Target, the heat-shock protein HslJ from Algimonas (possibly only one domain of it): MIGRVVGSLVLMVALGACQKAISHAANRPLATLAGTEWGPIQGGVDQFVAFKSEGEVVGSGGCNNFFGSFTQNGRLITFGPLASTKKACPPPIMDAERDFLQLLEQVRAVDATFKELTLYGEDNQVLTTLRRRDWD
Starting binder, a nanobody: QVKLEESGGGLVQAGRSLRLSCAASEHISSIEFMGWFRQAPGKERESVAVIDKDGIATSYADSVKGRFTISRDNAKKTLYLQMNSLKPEDTAVYYCAAVDVPLGFKISWGQGTQVTVSS

Modelled complex:
């Protein structure tokens, strides 16, 4: 302990800051994504992403539906290529849809509670937080 | 619920071609998306190609772009995957999938067909 504490104190202070963030996330169970639907907390556009049991993802960007895959290893997640339909909607809706689908492509990590899903990009920047919507 | 059955898999040499078919039990003209997925041993299932009901919107995994072509024939209730220039890394079980948007985005799967590409 003491020998580990001296070398591990410097390492534990550097790892301690990372370790505290990682330990808090690692100690809290990650809510299961399969069977869940998530959408923006506020928005005039009906967007959602739903995770299916075999690595499929489906949803709507607000105008068009989309379908594709995701892969997950713990908190690390990547969406595969998504196909979306090509309906035309008013420009504000099309802009919101484009931004949502582009955001999904940037996702690299996730944190999920029973009611909130936080999506992180590279370097752990928060991209967005979504609310669970499959209660109904 | 649509039932799906894949066919056309087999053992082929690298550089050759295969065409997979997926026969559906019911009309598919209202099925918003259909797709091909694959699962190699010890790996997770991954999307290969997806196509919308009209055949207009397609998406491909980067590893297969330019080599594979997805198509669907709604009149024949069949989805196809043309696989050209096959590589050993394309070896996997290939699954057909259909997404039923009115049924809450319910996904139906086939049983899979084995594709093995020898070097």
């Amino acid at each position: 302990m003491i020998g580990r504490v001296v070398g591990s104190l410097v390492l534990m202070v550097a790892l301690g800051a990372c370790q505290k963030a990682i330990s808090h996330a690692a100690n809290r169970p990650l809510a299961t994504l399969a069977g869940t639907e998530w959408g923006p907390i506020q928005g005039g556009v009906d967007q959602f992403v739903a995770f299916k049991s075999e690595g499929e993802v489906v949803g709507s960007g607000g105008c068009n539906n989309f379908f594709g895959s995701f892969t997950q290893n713990g908190r690390l997640i990547t969406f595969g290529p998504l196909a979306s339909t090509k309906k035309a909607c008013p420009p504000p809706i099309m802009d919101a849809e484009r931004d949502f689908l582009q955001l999904l492509e940037q996702v690299r990590a996730v944190d999920a509670t029973f009611k909130e899903l936080t999506l992180y990009g590279e370097d752990n920047q928060v991209l967005t937080t979504l609310r669970r919507r499959d209660w109904d | 619920q649509v039932k799906l059955e894949e066919s056309g898999g087999g053992l082929v040499q690298a550089g050759r071609s295969l065409r997979l078919s997926c026969a559906a039990s019911e009309h598919i003209s209202s099925i918003e998306f259909m797709g091909w997925f694959r699962q190699a041993p010890g790996k997770e299932r991954e999307s290969v190609a997806v196509i919308d009901k009209d055949g207009i919107a397609t998406s491909y995994a980067d590893s297969v772009k330019g080599r594979f072509t997805i198509s669907r024939d709604n009149a024949k209730k069949t989805l196809y995957l043309q696989m050209n220039s096959l590589k050993p890394e394309d070896t996997a079980v290939y699954y057909c999938a259909a997404v039923d948007v009115p049924l809450g985005f319910k996904i139906s799967w086939g049983q899979g067909t084995q594709v093995t590409v020898s070097s």

The site is mostly strand surface: F48, K52, E56, V58, G59 and the run from N65 to Q72, flanked by loop residues E54, P81, A83, S84 and T85. It mixes greasy patches (F48, V58, F67, A83) with charged ones (K52, E54, E56). Residues are numbered sequentially along each chain. Nothing here has been measured at the bench: the structures are modelled, and every effect on binding is a prediction. The starting nanobody has no placement on the target that the model is sure of, so its contacts can't be read. Each variant is compared with the reference, the best design so far, which at first is the starting binder.

What happens if V50T/F105M/I107F is made, with one swap in CDR2 and two in CDR3? The old residues have no readable contacts. The variant is predicted to weaken binding, so the reference stays. It has no trustworthy placement either, so contacts can't explain the result.

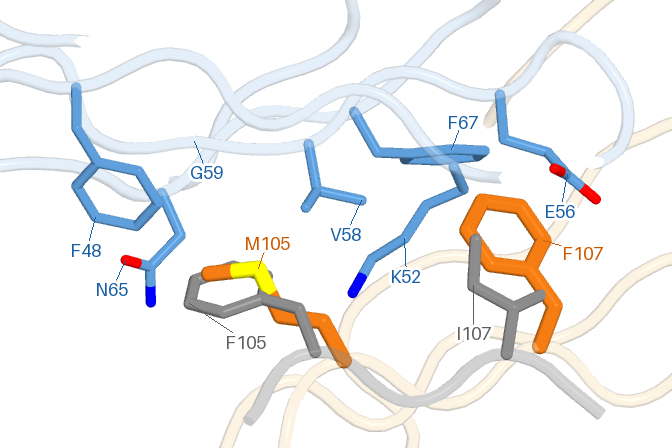
Close-up of F105M and I107F, with the old side chains gray, the new ones orange, and target residues including F48, K52, E56 and V58 blue. The close-ups each come from a single predicted structure, whose polar contacts are dashed; some don't hold up in repeat predictions, and the text doesn't count them.

What does E32S/F33Y/V99I do, changing two CDR1 residues and one in CDR3? E32S removes a negative charge, F33Y adds a hydroxyl to an aromatic ring, and V99I slightly enlarges a greasy side chain. The old contacts are still unknown. The variant underperforms the reference in silico and is not carried forward. Its own placement is uncertain, so the cause stays open.

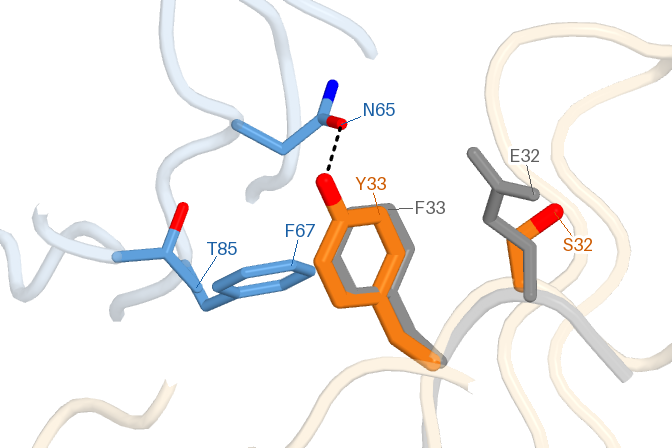
Close-up of E32S and F33Y, with the old binder laid onto the new pose, near target residues N65, F67 and T85.

Can S59Y/A97R/V99I help, with a large aromatic in CDR2, and a positive charge and a bulkier aliphatic in CDR3? Again there are no old contacts to consult. Predicted binding is reduced, and the reference holds. No dependable new contacts appear, and with three swaps at once the blame can't be assigned.

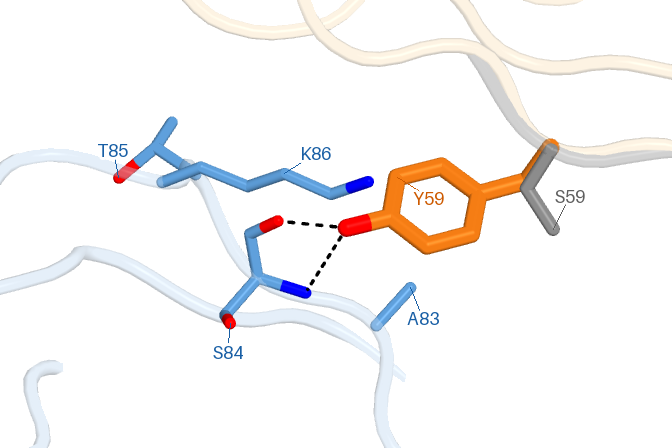
Close-up of S59Y, with the old binder laid onto the new pose, near target residues A83, S84, T85 and K86.

What if S59Y is paired with F105M instead? This variant joins a CDR2 swap and a CDR3 swap that have each appeared in other company. The old residues' contacts remain unreadable. The pair is expected to reduce affinity, and the reference is unchanged. The model still offers no firm placement, so neither swap can be singled out.

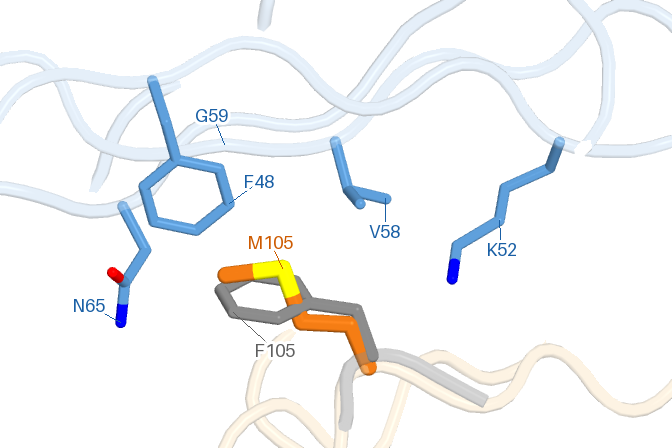
Close-up of F105M near target residues F48, K52, V58, G59 and N65.

What follows from T58A/L103A, which trims one side chain in CDR2 and another in CDR3? T58 gives up its hydroxyl and L103 most of its greasy bulk; what either touches beforehand is unknown. The variant is predicted to strengthen binding and becomes the new reference. It now has a placement that can be read, yet neither A58 nor A103 holds a steady contact with the target. The contacts therefore don't explain the gain.

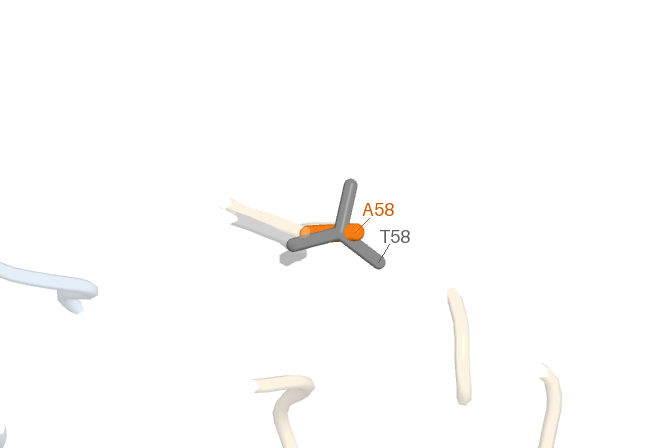
Close-up of T58A, with no target residue close enough to be drawn.

How does the new reference take F33D/V50N? In CDR1, F33 lies against the target's N65, F66, F67, A83, S84 and T85; in CDR2, V50 rests on F67 and A83. The variant is predicted to be strongly deleterious and is dropped. The model loses its confident placement. A likely reason is that a charged and a polar side chain replace two greasy ones facing F67 and A83.

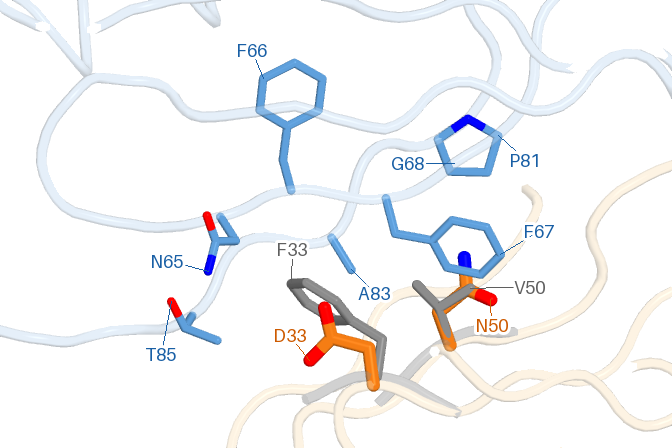
Close-up of F33D and V50N, with the variant laid onto the earlier design's pose, near target residues N65, F66, F67 and A83.

What does P102A/I107T change in CDR3? P102 has no steady contact, while I107 packs against the target's K52 and E56. The variant outperforms the reference in silico and replaces it. T107 keeps its contact with E56 and adds a hydrogen bond to it, while A102 still touches nothing steadily. Elsewhere, F37 now packs on S69, and S47 hydrogen-bonds to S69 through both backbone and side chain. A small polar residue probably suits charged E56 better than a purely greasy one, though P102A is not separated out.

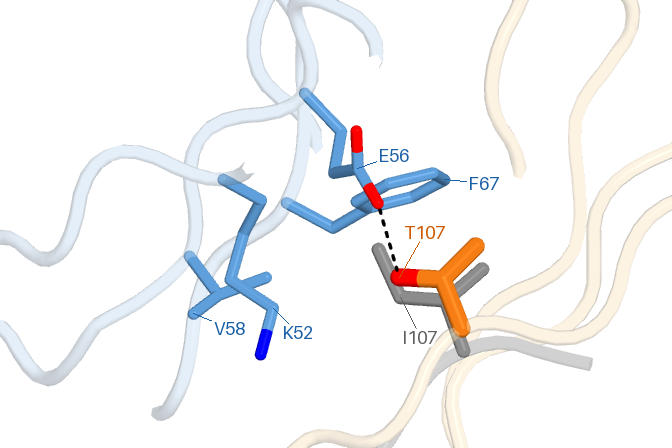
Close-up of I107T near target residues K52, E56, V58 and F67.

Is A57P/F105Y/T107E tolerated? In CDR2, A57 packs on the target's K86. In CDR3, F105 covers F48, V58 and N65 and makes a backbone hydrogen bond to K52, while T107 packs on and hydrogen-bonds to E56. Predicted binding is greatly reduced, and the reference stays. No reliable placement survives. One plausible contributor is T107E, which would set a negative charge beside the negative E56.

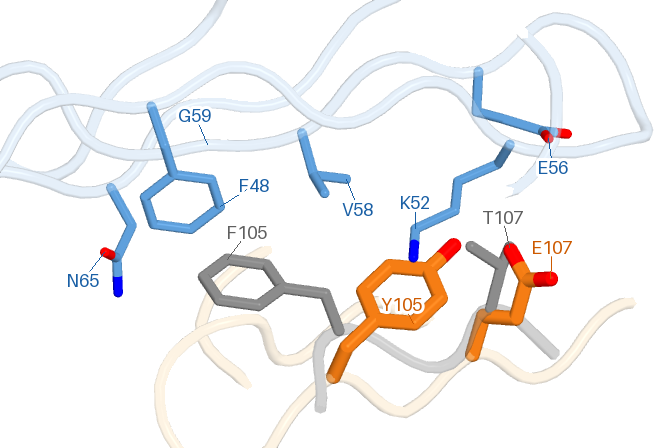
Close-up of F105Y and T107E near target residues F48, K52, E56, V58, G59 and N65.

What about A103Y/G104S/T107V, all in CDR3? A103 has no steady contact, G104 only grazes the target's K52, and T107 packs on and hydrogen-bonds to E56. The variant is predicted to weaken binding and is set aside. Y103 finds no steady contact, S104 gains a backbone hydrogen bond to K52, and V107 keeps only its packing on E56. W109 now hydrogen-bonds to E56, but R45 loses its salt bridge with E54, F37 its packing on E56, and S47 its side-chain hydrogen bond to S69. The lost polar and charged contacts probably outweigh the new ones.

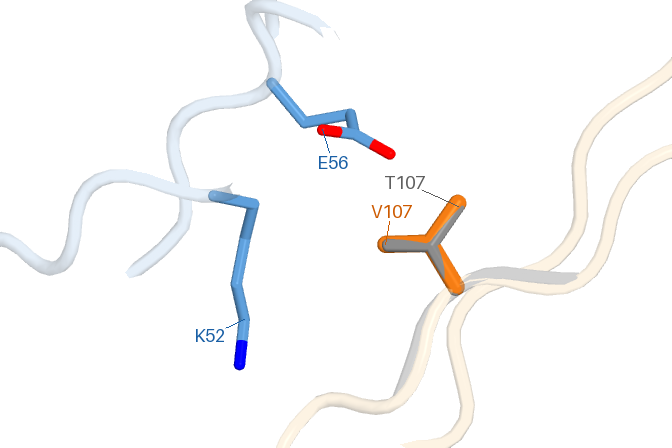
Close-up of T107V near target residues K52 and E56.

What does E32G/F105Y do to the reference? In CDR1, E32 hydrogen-bonds to the target's N65 and packs on N65 and T85. In CDR3, F105 covers F48, V58 and N65, with its backbone bonded to K52. The variant is predicted to be severely deleterious, so the reference is kept. Its placement is no longer secure. E32G removes a whole side chain with its contacts, and F105Y adds a polar group facing F48 and V58; either could contribute.

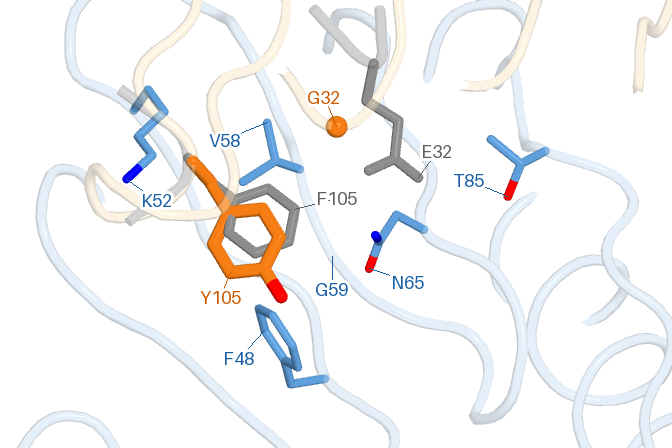
Close-up of E32G and F105Y near target residues F48, K52, V58, G59, N65 and T85.

And F33Y/F105L, which alters both large aromatics? F33 lies on the target's N65, F66, F67, A83, S84 and T85, and F105 on F48, V58 and N65, with its backbone hydrogen bond to K52. The variant is expected to reduce affinity sharply and is not adopted. No confident placement remains. Perhaps both spots favor a ring without a polar group, since tyrosine adds a hydroxyl and leucine has no ring.

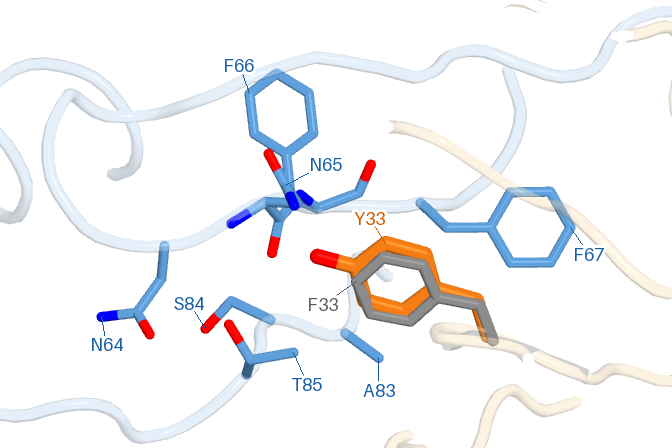
Close-up of F33Y, with the variant laid onto the earlier design's pose, near target residues N65, F66, F67, A83, S84 and T85.

What does G35T/D52T bring? In CDR1, G35 only brushes the target's F67; in CDR2, D52 makes slight contact with S84 and T85. The variant is predicted to be beneficial and becomes the reference. T35 now packs on F67, T52 still touches S84 lightly, and V101 gains packing on N65. Against that, E32 loses its hydrogen bond to N65, F33 its contact with T85, and F37 its contact with E56. With gains and losses this mixed, the contacts don't clearly explain the improvement.

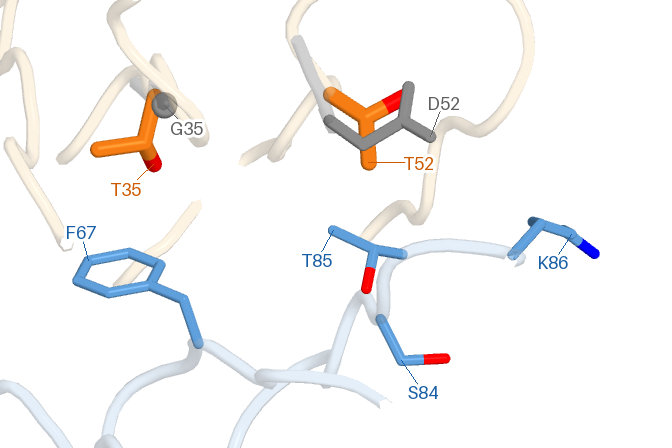
Close-up of G35T and D52T near target residues F67, S84, T85 and K86.

What if T35G, which restores the original glycine, comes with G104D/F105L? T35 packs on the target's F67, G104 has no steady contact, and F105 packs on V58, G59 and N65 with a backbone hydrogen bond to K52. The variant underperforms the reference in silico, which stays in place. G35 loses its steady contact, D104 just reaches K52, and L105 packs on F48 and V58 without the bond to K52. F33 regains T85, F37 regains E56, and S47 hydrogen-bonds to S69 through its side chain. The shrunken contact at position 105 is a likely cost, though not an isolated one.

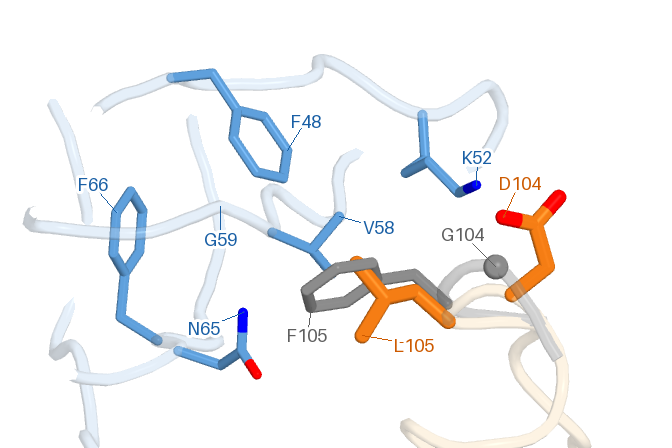
Close-up of G104D and F105L near target residues F48, K52, V58, G59, N65 and F66.

What happens when T35G is joined by K53R/A57P in CDR2? T35 packs on the target's F67, K53 has no steady contact, and A57 only skims S84 and K86. The variant is predicted to strengthen binding by a large margin and becomes the reference. None of the three new residues holds a steady contact. The gains lie elsewhere: F33 and T52 pack on T85, and F37 on E56. S47 loses its packing on P81, and S59 its hydrogen bond to the backbone of L82. These modest shifts don't account for so large an effect. T35G and A57P have each also sat in losing combinations, so company evidently matters.

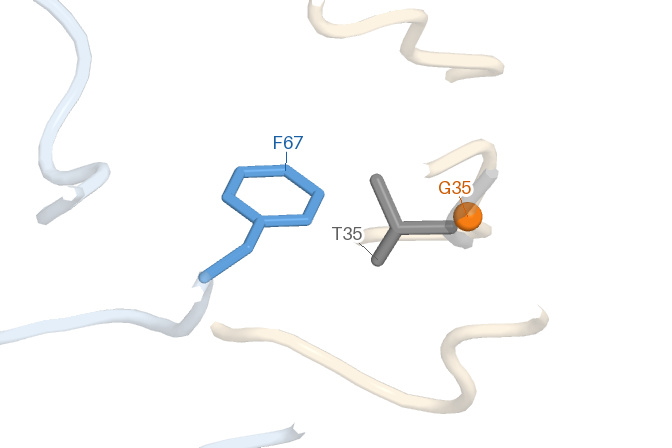
Close-up of T35G near target residue F67.

How does this reference respond to E32G/A58G/F105T? E32 packs on the target's T85, A58 on A83, and F105 on F48, V58, G59 and N65, with its backbone bonded to K52. Predicted binding drops steeply, and the reference stands. G32 has no steady contact, G58 hardly reaches A83, and T105 keeps the backbone bond to K52 but loses all the packing. V101 gains V58, while S59 loses A83. The likeliest common thread is lost side-chain bulk, since every swap makes the residue smaller.

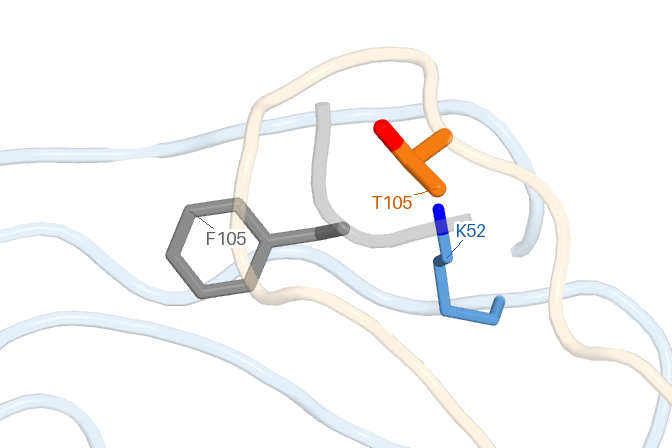
Close-up of F105T, with the old binder laid onto the new pose, near target residue K52.

Can E32P/F33Y/V99P be accommodated? E32 packs on the target's T85, F33 on N65, F66, F67, A83, S84 and T85, and the CDR3 residue V99 on F67. The variant is predicted to be highly deleterious, so nothing is carried forward. The model can't place it with confidence. F33Y again adds a polar group against a largely greasy surface, but two prolines arrive with it, so the cause can't be pinned down.

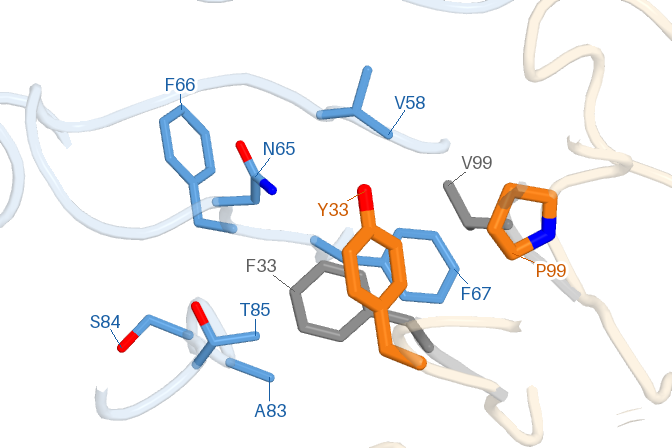
Close-up of F33Y and V99P, with the variant laid onto the earlier design's pose, near target residues V58, N65, F66, F67, A83, S84 and T85.

What about F33Y/S59N/V101L, with one swap in each CDR? F33 covers the same target stretch from N65 to F67 and from A83 to T85; S59 packs on A83, and V101 on N65. The variant is expected to lower affinity greatly, leaving the reference as it is. Its placement can't be trusted. The tyrosine hydroxyl may again be poorly suited here, though S59N and V101L could share the blame.

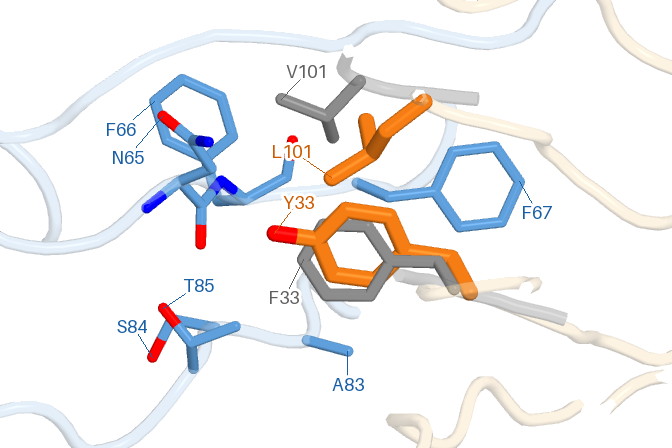
Close-up of F33Y and V101L near target residues N65, F66, F67, A83, S84 and T85.

Does F33M/F105I work, with aliphatic side chains in place of both aromatics? F33 covers N65, F66, F67, A83, S84 and T85 of the target; F105 packs on F48, V58, G59 and N65 and holds K52 through its backbone. Predicted binding is again much reduced, and the reference is retained. The confident placement disappears. Both new side chains are greasy, so what is missing is probably the flat aromatic ring.

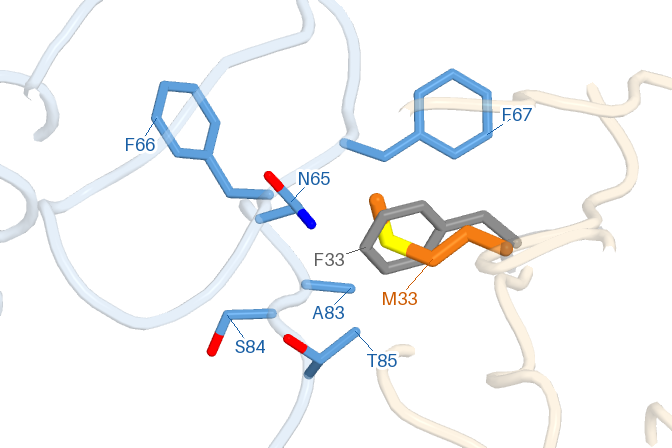
Close-up of F33M near target residues N65, F66, F67, A83, S84 and T85.

Which design comes out best? It is the variant that brought in T35G/K53R/A57P, which also carries D52T, T58A, P102A, L103A and I107T, with glycine back at position 35. It is predicted to bind far better than the starting nanobody, and its modelled interface is confident.

Best design: QVKLEESGGGLVQAGRSLRLSCAASEHISSIEFMGWFRQAPGKERESVAVITRDGIPASYADSVKGRFTISRDNAKKTLYLQMNSLKPEDTAVYYCAAVDVAAGFKTSWGQGTQVTVSS

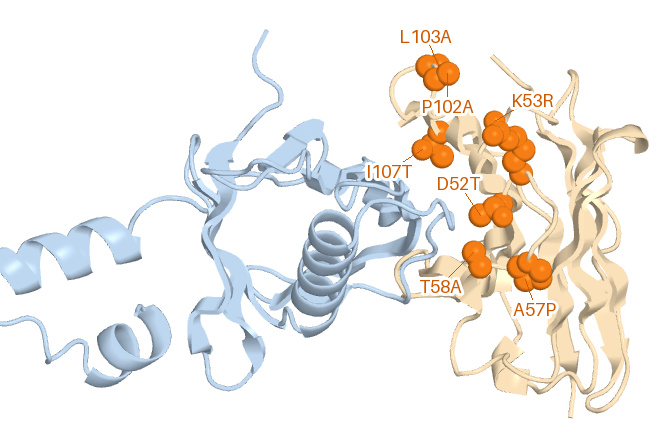
The whole final complex, with the target pale blue, the binder pale orange, and the side chains that differ from the start shown as orange spheres.

What, then, does this target want from a binder? The predictions favor two phenylalanines as anchors: F33 against N65 to F67 and A83 to T85, and F105 against F48, V58, G59 and N65. Every replacement tried at either position, whether polar, charged or aliphatic, sits in a losing variant, though always alongside other swaps. Around them, small greasy side chains suit F67 and A83: V50, V99 and A58. V101 serves similarly beside N65. At position 107, next to E56, a small neutral residue that can hydrogen-bond looks best; phenylalanine, valine and glutamate all appear in weaker variants.

The framework contributes too, though no swap tests it: R45 pairs with E54, S47 bonds to S69, E44 reaches T71 and Q72, and F37 and W109 pack near E56. E32 is worth keeping, since serine, glycine and proline there all accompany losses. The predictions advise against polar or charged groups facing F67 and A83, negative charge beside E56, and trimming the phenylalanines. Some helpful swaps, such as those at positions 53, 57, 102 and 103, touch nothing steadily, so their value, if it is their own, remains unexplained.